Biochemist: The target is a DUF7684 domain-containing protein from Cytophagia.

Target sequence: MKFLGTYLRTEREVYYASTKDQNWEKDLPIDNWLLVAIVDQEDEQLWEQVTEVCLNHHVTYICTLGKACEKLHDWFDESILIRRFNLGLPTDHENDFEYEPMTTWHNQFEEGFWFALNTAYDEYVDINKVICIDMTHEEHSELLSELLFKINEGGLPSD

Starting minibinder: MEEILSQLEELVDEVKSLAKKRRIPKSDLDQLARRLEKLEEKLKEFKASGDDDDKKFQLKFARFEYKVNKLKKMLKHLAKREEKR

Here is the predicted structure of the unmutated complex.
Amino acid sequence: MKFLGTYLRTEREVYYASTKDQNWEKDLPIDNWLLVAIVDQEDEQLWEQVTEVCLNHHVTYICTLGKACEKLHDWFDESILIRRFNLGLPTDHENDFEYEPMTTWHNQFEEGFWFALNTAYDEYVDINKVICIDMTHEEHSELLSELLFKINEGGLPSD
Amino acid sequence: MEEILSQLEELVDEVKSLAKKRRIPKSDLDQLARRLEKLEEKLKEFKASGDDDDKKFQLKFARFEYKVNKLKKMLKHLAKREEKR
């Protein structure tokens, strides 16, 4: 897992891994982390694997980026719901955020990354690490490093 | 159930549209929050009249509850985004 740097405003450490790498999941945190999932294509086997691993590692917040971001977001939501239902958790959701990661999707890549660093939060659990998991056939680590540097200098994604 | 689903889909679309905006008025967020609270009340009433032993009904109802709760969180996160811009 490659360290990209720290977002200075929230002190979140940013890491990168690609699902092309064997054992990409080896160094995943078990708490206090946010997923940035980069996805361009539907891949049911990969999506099932990534979802299972991330939910088993107690991911706090999920932000999806890339061409298939909304579909993967919906996939995560359905998986979270089914897990909750199978555990017999209460159907009264008034204060039931303890077992349920938040999910968002972002059609604008740079704004989505900024959102993950700056805005995503949980009321009960601190987010200390942002793990960027690249589910594509490309390499985004240098692009993300450059974007992190730009955001740290106050260069918010353009409005 | 059909009315509730239709209102939920409407709210989902409105939240998606609002999320695309660079700036979101607090009044728009508050209005959507109030509509979502009304929908949540309808869901509670509908659940009270439903069959607790029917797993298909319970799963379908759980999906609606999940989506309503998700929208409540989305509105809070959009408000936070406005604070941090």

Structural biologist: All structures and binding effects here are computed, not measured.

Biochemist: The first trial is K70R+K73R+K84L, in binder helix 3. On the target, K70 contacts H73, D77, M102 and T103, K73 meets F97 and M102, and K84 meets N118. Should these go into affinity maturation?

Structural biologist: No; they are predicted to undermine binding. R70 keeps the D77 salt bridge but loses hydrogen bonds to target H73 and T103, R73 bonds to the F97 backbone, and L84 moves to T119. The lost bonds may matter, but no substitution is isolated.

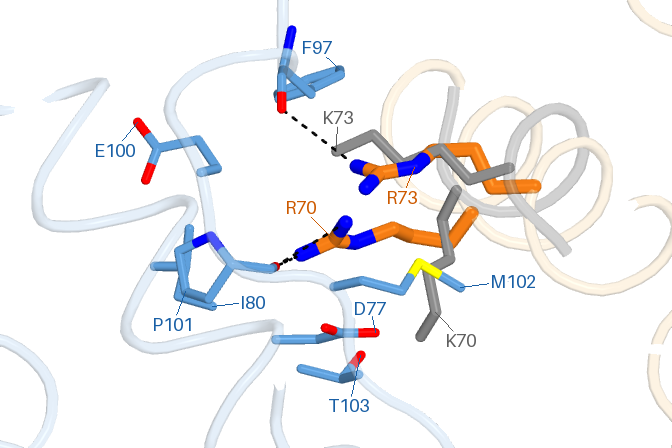
K70R and K73R near target D77, F97, M102 and T103, with old side chains gray, new ones orange and target residues blue. Here and below, any dashes link polar atoms that lie close in one sampled model; a bond that most other predictions lack is treated as absent in the text.

Biochemist: How does K70Q alone, replacing that same lysine, alter the interaction?

Structural biologist: The predicted interaction is greatly diminished. Glutamine reaches target P101 and M102 but loses H73, D77 and T103, suggesting this pose relies on the lysine's charge and hydrogen bonds.

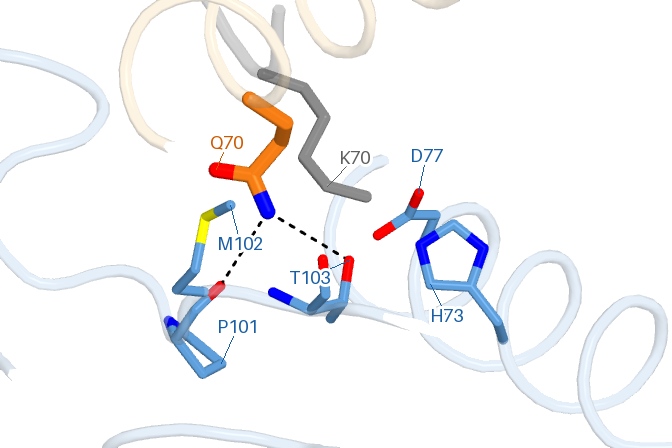
K70Q with target H73, D77, P101, M102 and T103.

Biochemist: In helix 3, F61 has no steady partner, and N69 rests against target H93 and F97. What does F61D+N69A do to affinity?

Structural biologist: Raises it sharply, in the prediction, making this the best design so far. D61 has no steady partner either, A69 sits against target E94 and F97, and binder K20 and R22 gain salt bridges. Alanine may fit more snugly, though either substitution could be responsible.

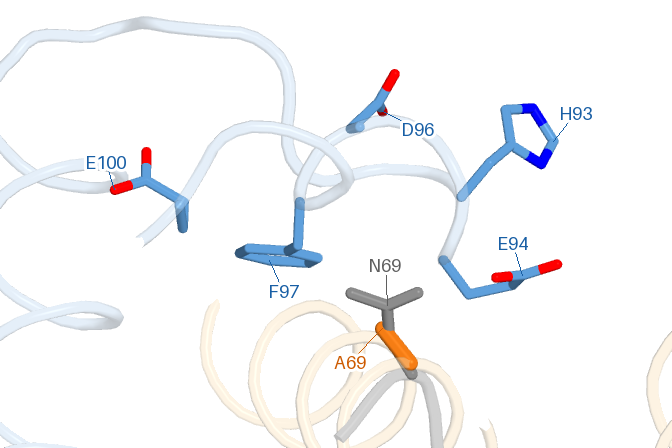
N69A with target H93, E94 and F97.

Biochemist: Binder R63 pairs with target E78 and touches L81, while loop residue R85 pairs with E111 in the starting design. Is R63I+R85K an improvement or a regression?

Structural biologist: A large predicted regression. I63 keeps only L81, and K85 has no steady contact. Lost charge pairing with this acidic target is a plausible cause.

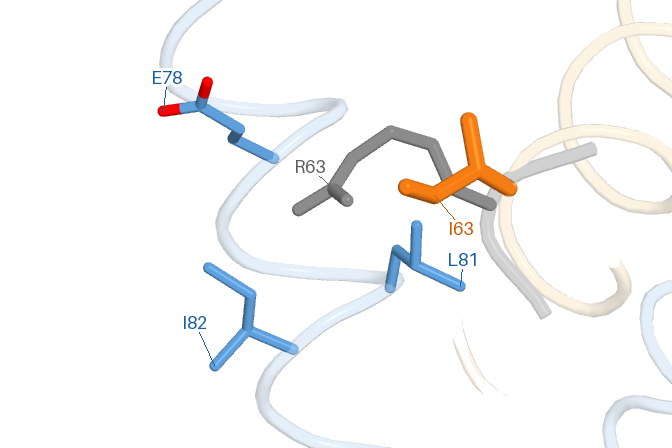
R63I with target E78, L81 and I82.

Biochemist: E9, in binder helix 1, has no steady target contact. Would E9K compromise the hold?

Structural biologist: Yes, the modelled hold weakens. K9 finds no partner, and binder K20 loses its salt bridge to target E70. The contacts offer no direct explanation.

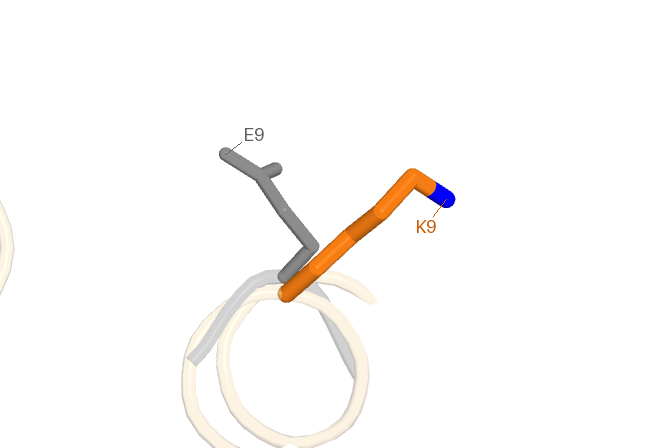
E9K, with no target residue close enough to draw.

Biochemist: In helix 3, L59 touches target I82 and F85, K70 still bonds to H73, D77 and T103, and K76 pairs with E123. Tighter or looser after L59F+K70Q+K76R?

Structural biologist: Tighter, as predicted, so this becomes the best design so far. The pose shifts: F59 adds target L81, Q70 hydrogen-bonds to D77, and R76 pairs with both E98 and E123. Broader hydrophobic contact and the extra salt bridge may offset K70Q, which was costly alone.

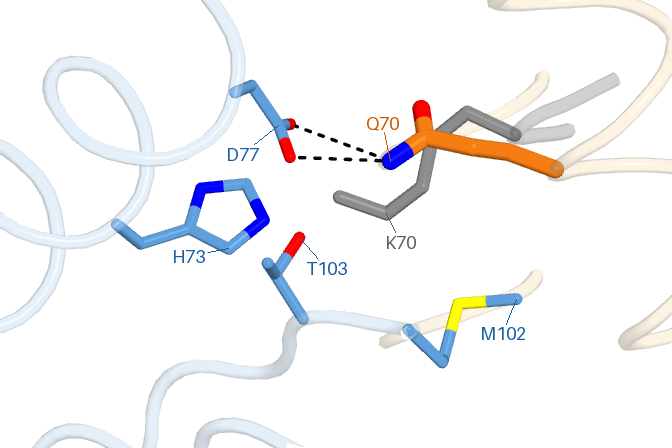
K70Q with target H73, D77, M102 and T103.

Biochemist: Y66, in helix 3, hydrogen-bonds to target D77 and lies against I80, L81 and F97. Should Y66E go into affinity maturation?

Structural biologist: No; predicted binding falls steeply, and the binder cannot be placed reliably. Glutamate probably suits neither the hydrophobic patch nor the neighbouring aspartate.

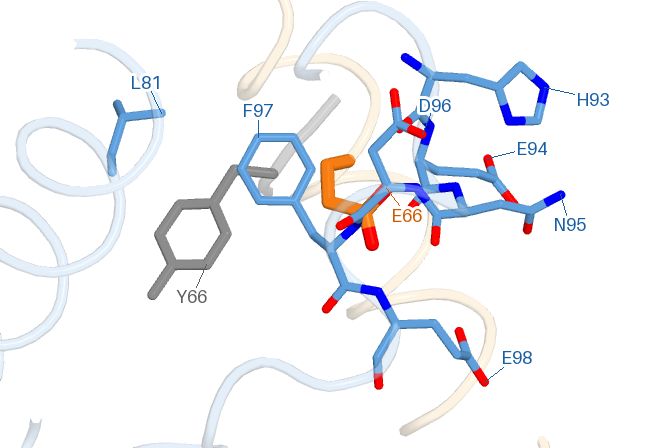
Y66E laid onto the earlier design's pose, near target L81, H93, E94 and F97.

Biochemist: Next door, binder K67 forms a salt bridge with target D77. How does K67N alter the interaction?

Structural biologist: The computed interaction is essentially unaltered, so K67 stays. N67 has no steady partner, while binder Q70 moves from target D77 to P101 and M102. That salt bridge seems dispensable here.

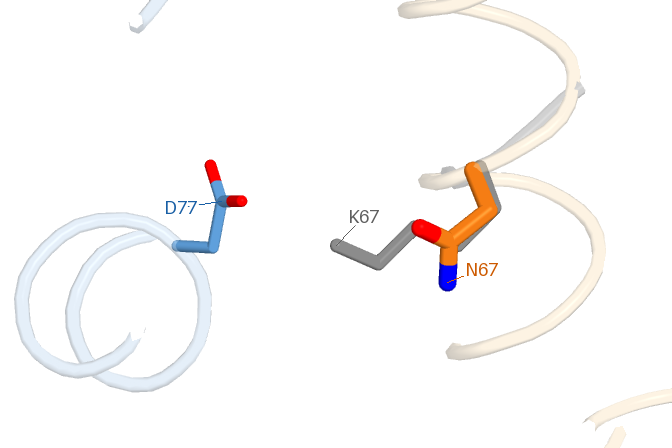
K67N with target D77.

Biochemist: In helix 3, R63 pairs with target E78, K73 bonds to the E98 and E100 backbone, and K80 bonds to Y121. What does R63I+K73Y+K80R do to affinity?

Structural biologist: Lowers it greatly, by prediction. I63 again loses E78, Y73 trades those backbone bonds for contact with target F97 and E98, and R80 pairs with E123. R63I now features in two large losses, making it suspect, though never tested alone.

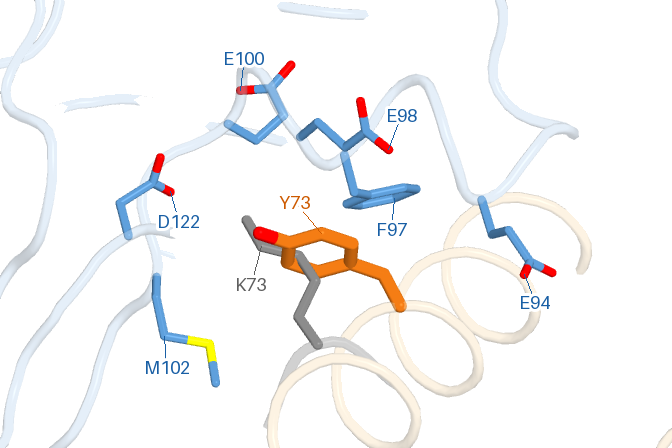
K73Y with target F97, E98, E100 and M102.

Biochemist: M74, in helix 3, touches target M102, and K80 has that Y121 bond. Is M74Q+K80I an improvement or a regression?

Structural biologist: A large regression in the model. Q74 turns to target T104 and W105, bonding to the latter's backbone, while I80 only grazes T119. Losing either the methionine contact or the Y121 bond could explain it.

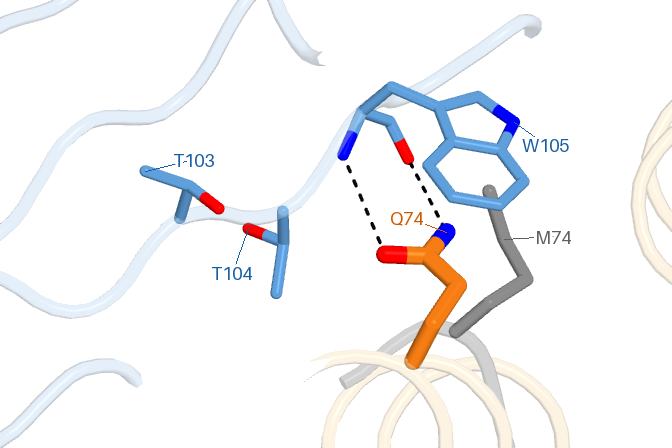
M74Q near target T103, T104 and W105, with the old binder laid onto the new pose.

Biochemist: A19, in helix 1, just brushes target F115 and T119. Would A19L compromise the hold?

Structural biologist: Unlikely; the predicted hold stays about the same, and A19 remains. Leucine rests against F115, but extra bulk here apparently adds little.

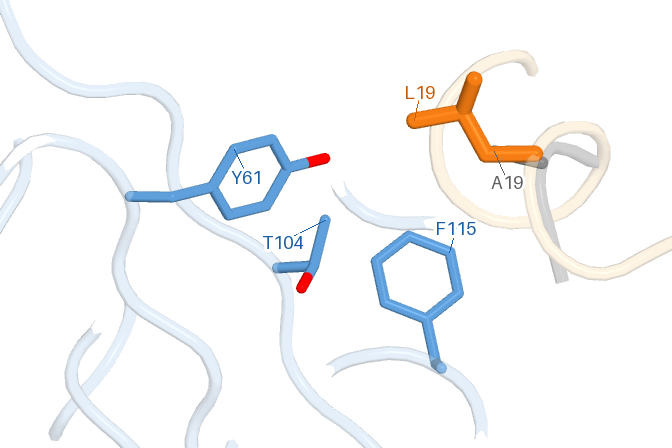
A19L with target Y61, T104 and F115.

Biochemist: Binder E9 still lacks a steady partner. Tighter or looser after E9K on the best design so far?

Structural biologist: Predicted tighter, and it is carried forward. K9 now forms salt bridges with target E70 and D74 and lies against W105, while binder D13 is no longer near the like-charged E70. The earlier pose shift probably brought this acidic pair within reach.

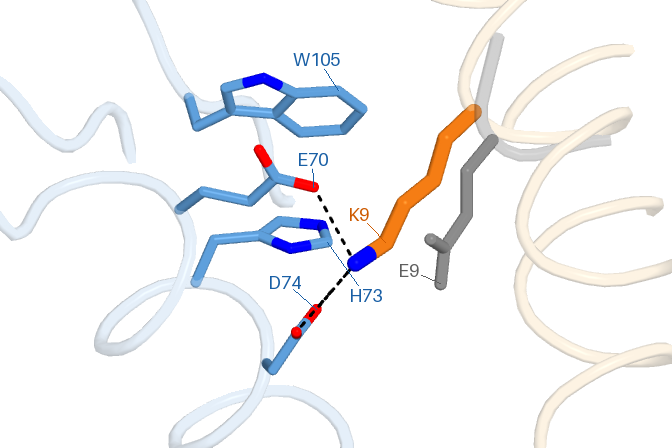
E9K near target E70, H73, D74 and W105, with the old binder laid onto the new pose.

Biochemist: Binder A19 grazes target W114, F115 and T119, while Y66 contacts D77, I80, L81, F97 and E100 and bonds to the P101 backbone. Should A19L+Y66L go into affinity maturation?

Structural biologist: No; it is expected to undermine binding severely. L19 meets F115 and T119, and L66 keeps the hydrophobic partners but loses E100 and P101. A19L was neutral earlier, so I suspect tyrosine's reach and hydroxyl are missed.

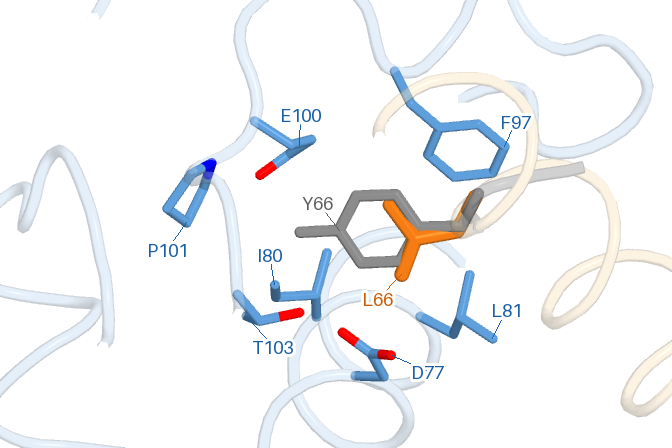
Y66L with target D77, I80, L81, F97, E100 and P101.

Biochemist: In helix 3, E65 touches target D92 and H93, and H77 touches T119 and Y121. With A19 again only grazing the target, how does A19L+E65I+H77N alter the interaction?

Structural biologist: It is greatly diminished in the prediction. L19 meets target F115 and T119, I65 adds E94 and F97, and N77 keeps only Y121. Isoleucine may suit that acidic loop region poorly, but the contacts don't settle it.

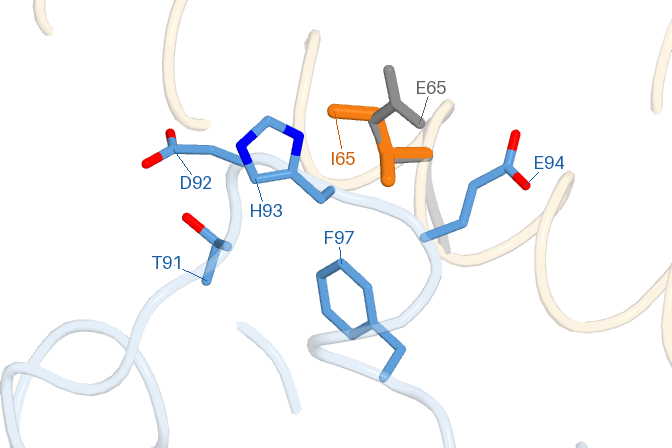
E65I with target D92, H93, E94 and F97.

Biochemist: Binder M74 now lies against target M102 and T104. What does M74L do to affinity?

Structural biologist: Lowers the predicted affinity. Leucine only skims target Y61, M102 and F115. Together with the glutamine variant, this suggests the strand wants a long, flexible, nonpolar side chain.

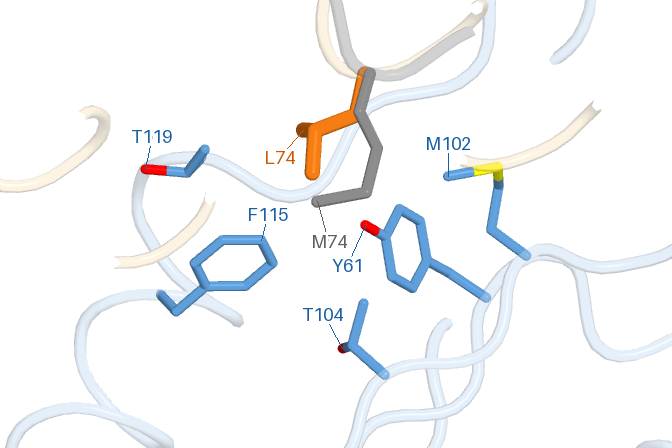
M74L with target Y61, M102, T104 and F115.

Biochemist: Binder H77 touches target T119 and Y121, and K80 just reaches E123. Is H77N+K80R an improvement or a regression?

Structural biologist: Neither; it is predicted to perform on par and is not kept. N77 bonds to the T119 backbone, and both new residues touch Y121. This tolerance points tentatively to E65I in the earlier triple.

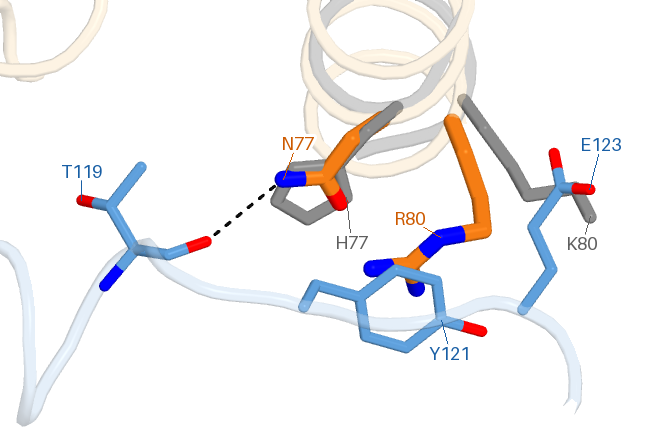
H77N and K80R with target T119, Y121 and E123.

Biochemist: Which design is best overall?

Structural biologist: The one carrying E9K+L59F+F61D+N69A+K70Q+K76R, with a confidently modelled interface and far better predicted binding than the start.

Final sequence: MEEILSQLKELVDEVKSLAKKRRIPKSDLDQLARRLEKLEEKLKEFKASGDDDDKKFQFKDARFEYKVAQLKKMLRHLAKREEKR

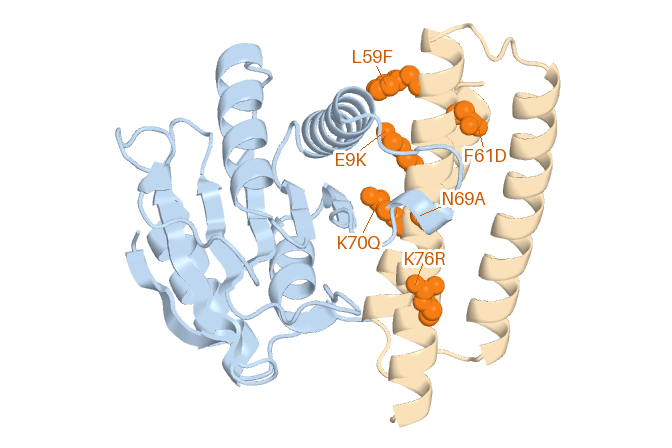
The final complex, with the target pale blue, the binder pale orange and side chains that differ from the start as orange spheres.

Biochemist: What does this target want from a binder?

Structural biologist: The predictions favor hydrophobic contacts along binder helix 3, flanked by positive charges. Tyrosine at 66 covers target I80, L81 and F97 while hydrogen-bonding nearby, and methionine at 74 reaches M102 and T104. Phenylalanine at 59, against target L81, I82 and F85, and small alanine at 69 belong to improved designs, though neither is tested alone.

Basic side chains suit the target's acids: binder R63 by E78, R76 by E123, and K9 by E70 and D74 when the pose allows. Position 70 favors lysine in the starting pose, with glutamine accommodated in the shifted one. Binder positions 19, 67, 77 and 80 tolerate some change.

The predictions argue against glutamate or leucine at 66, against replacing M74 and, less certainly, against isoleucine at 63 or 65.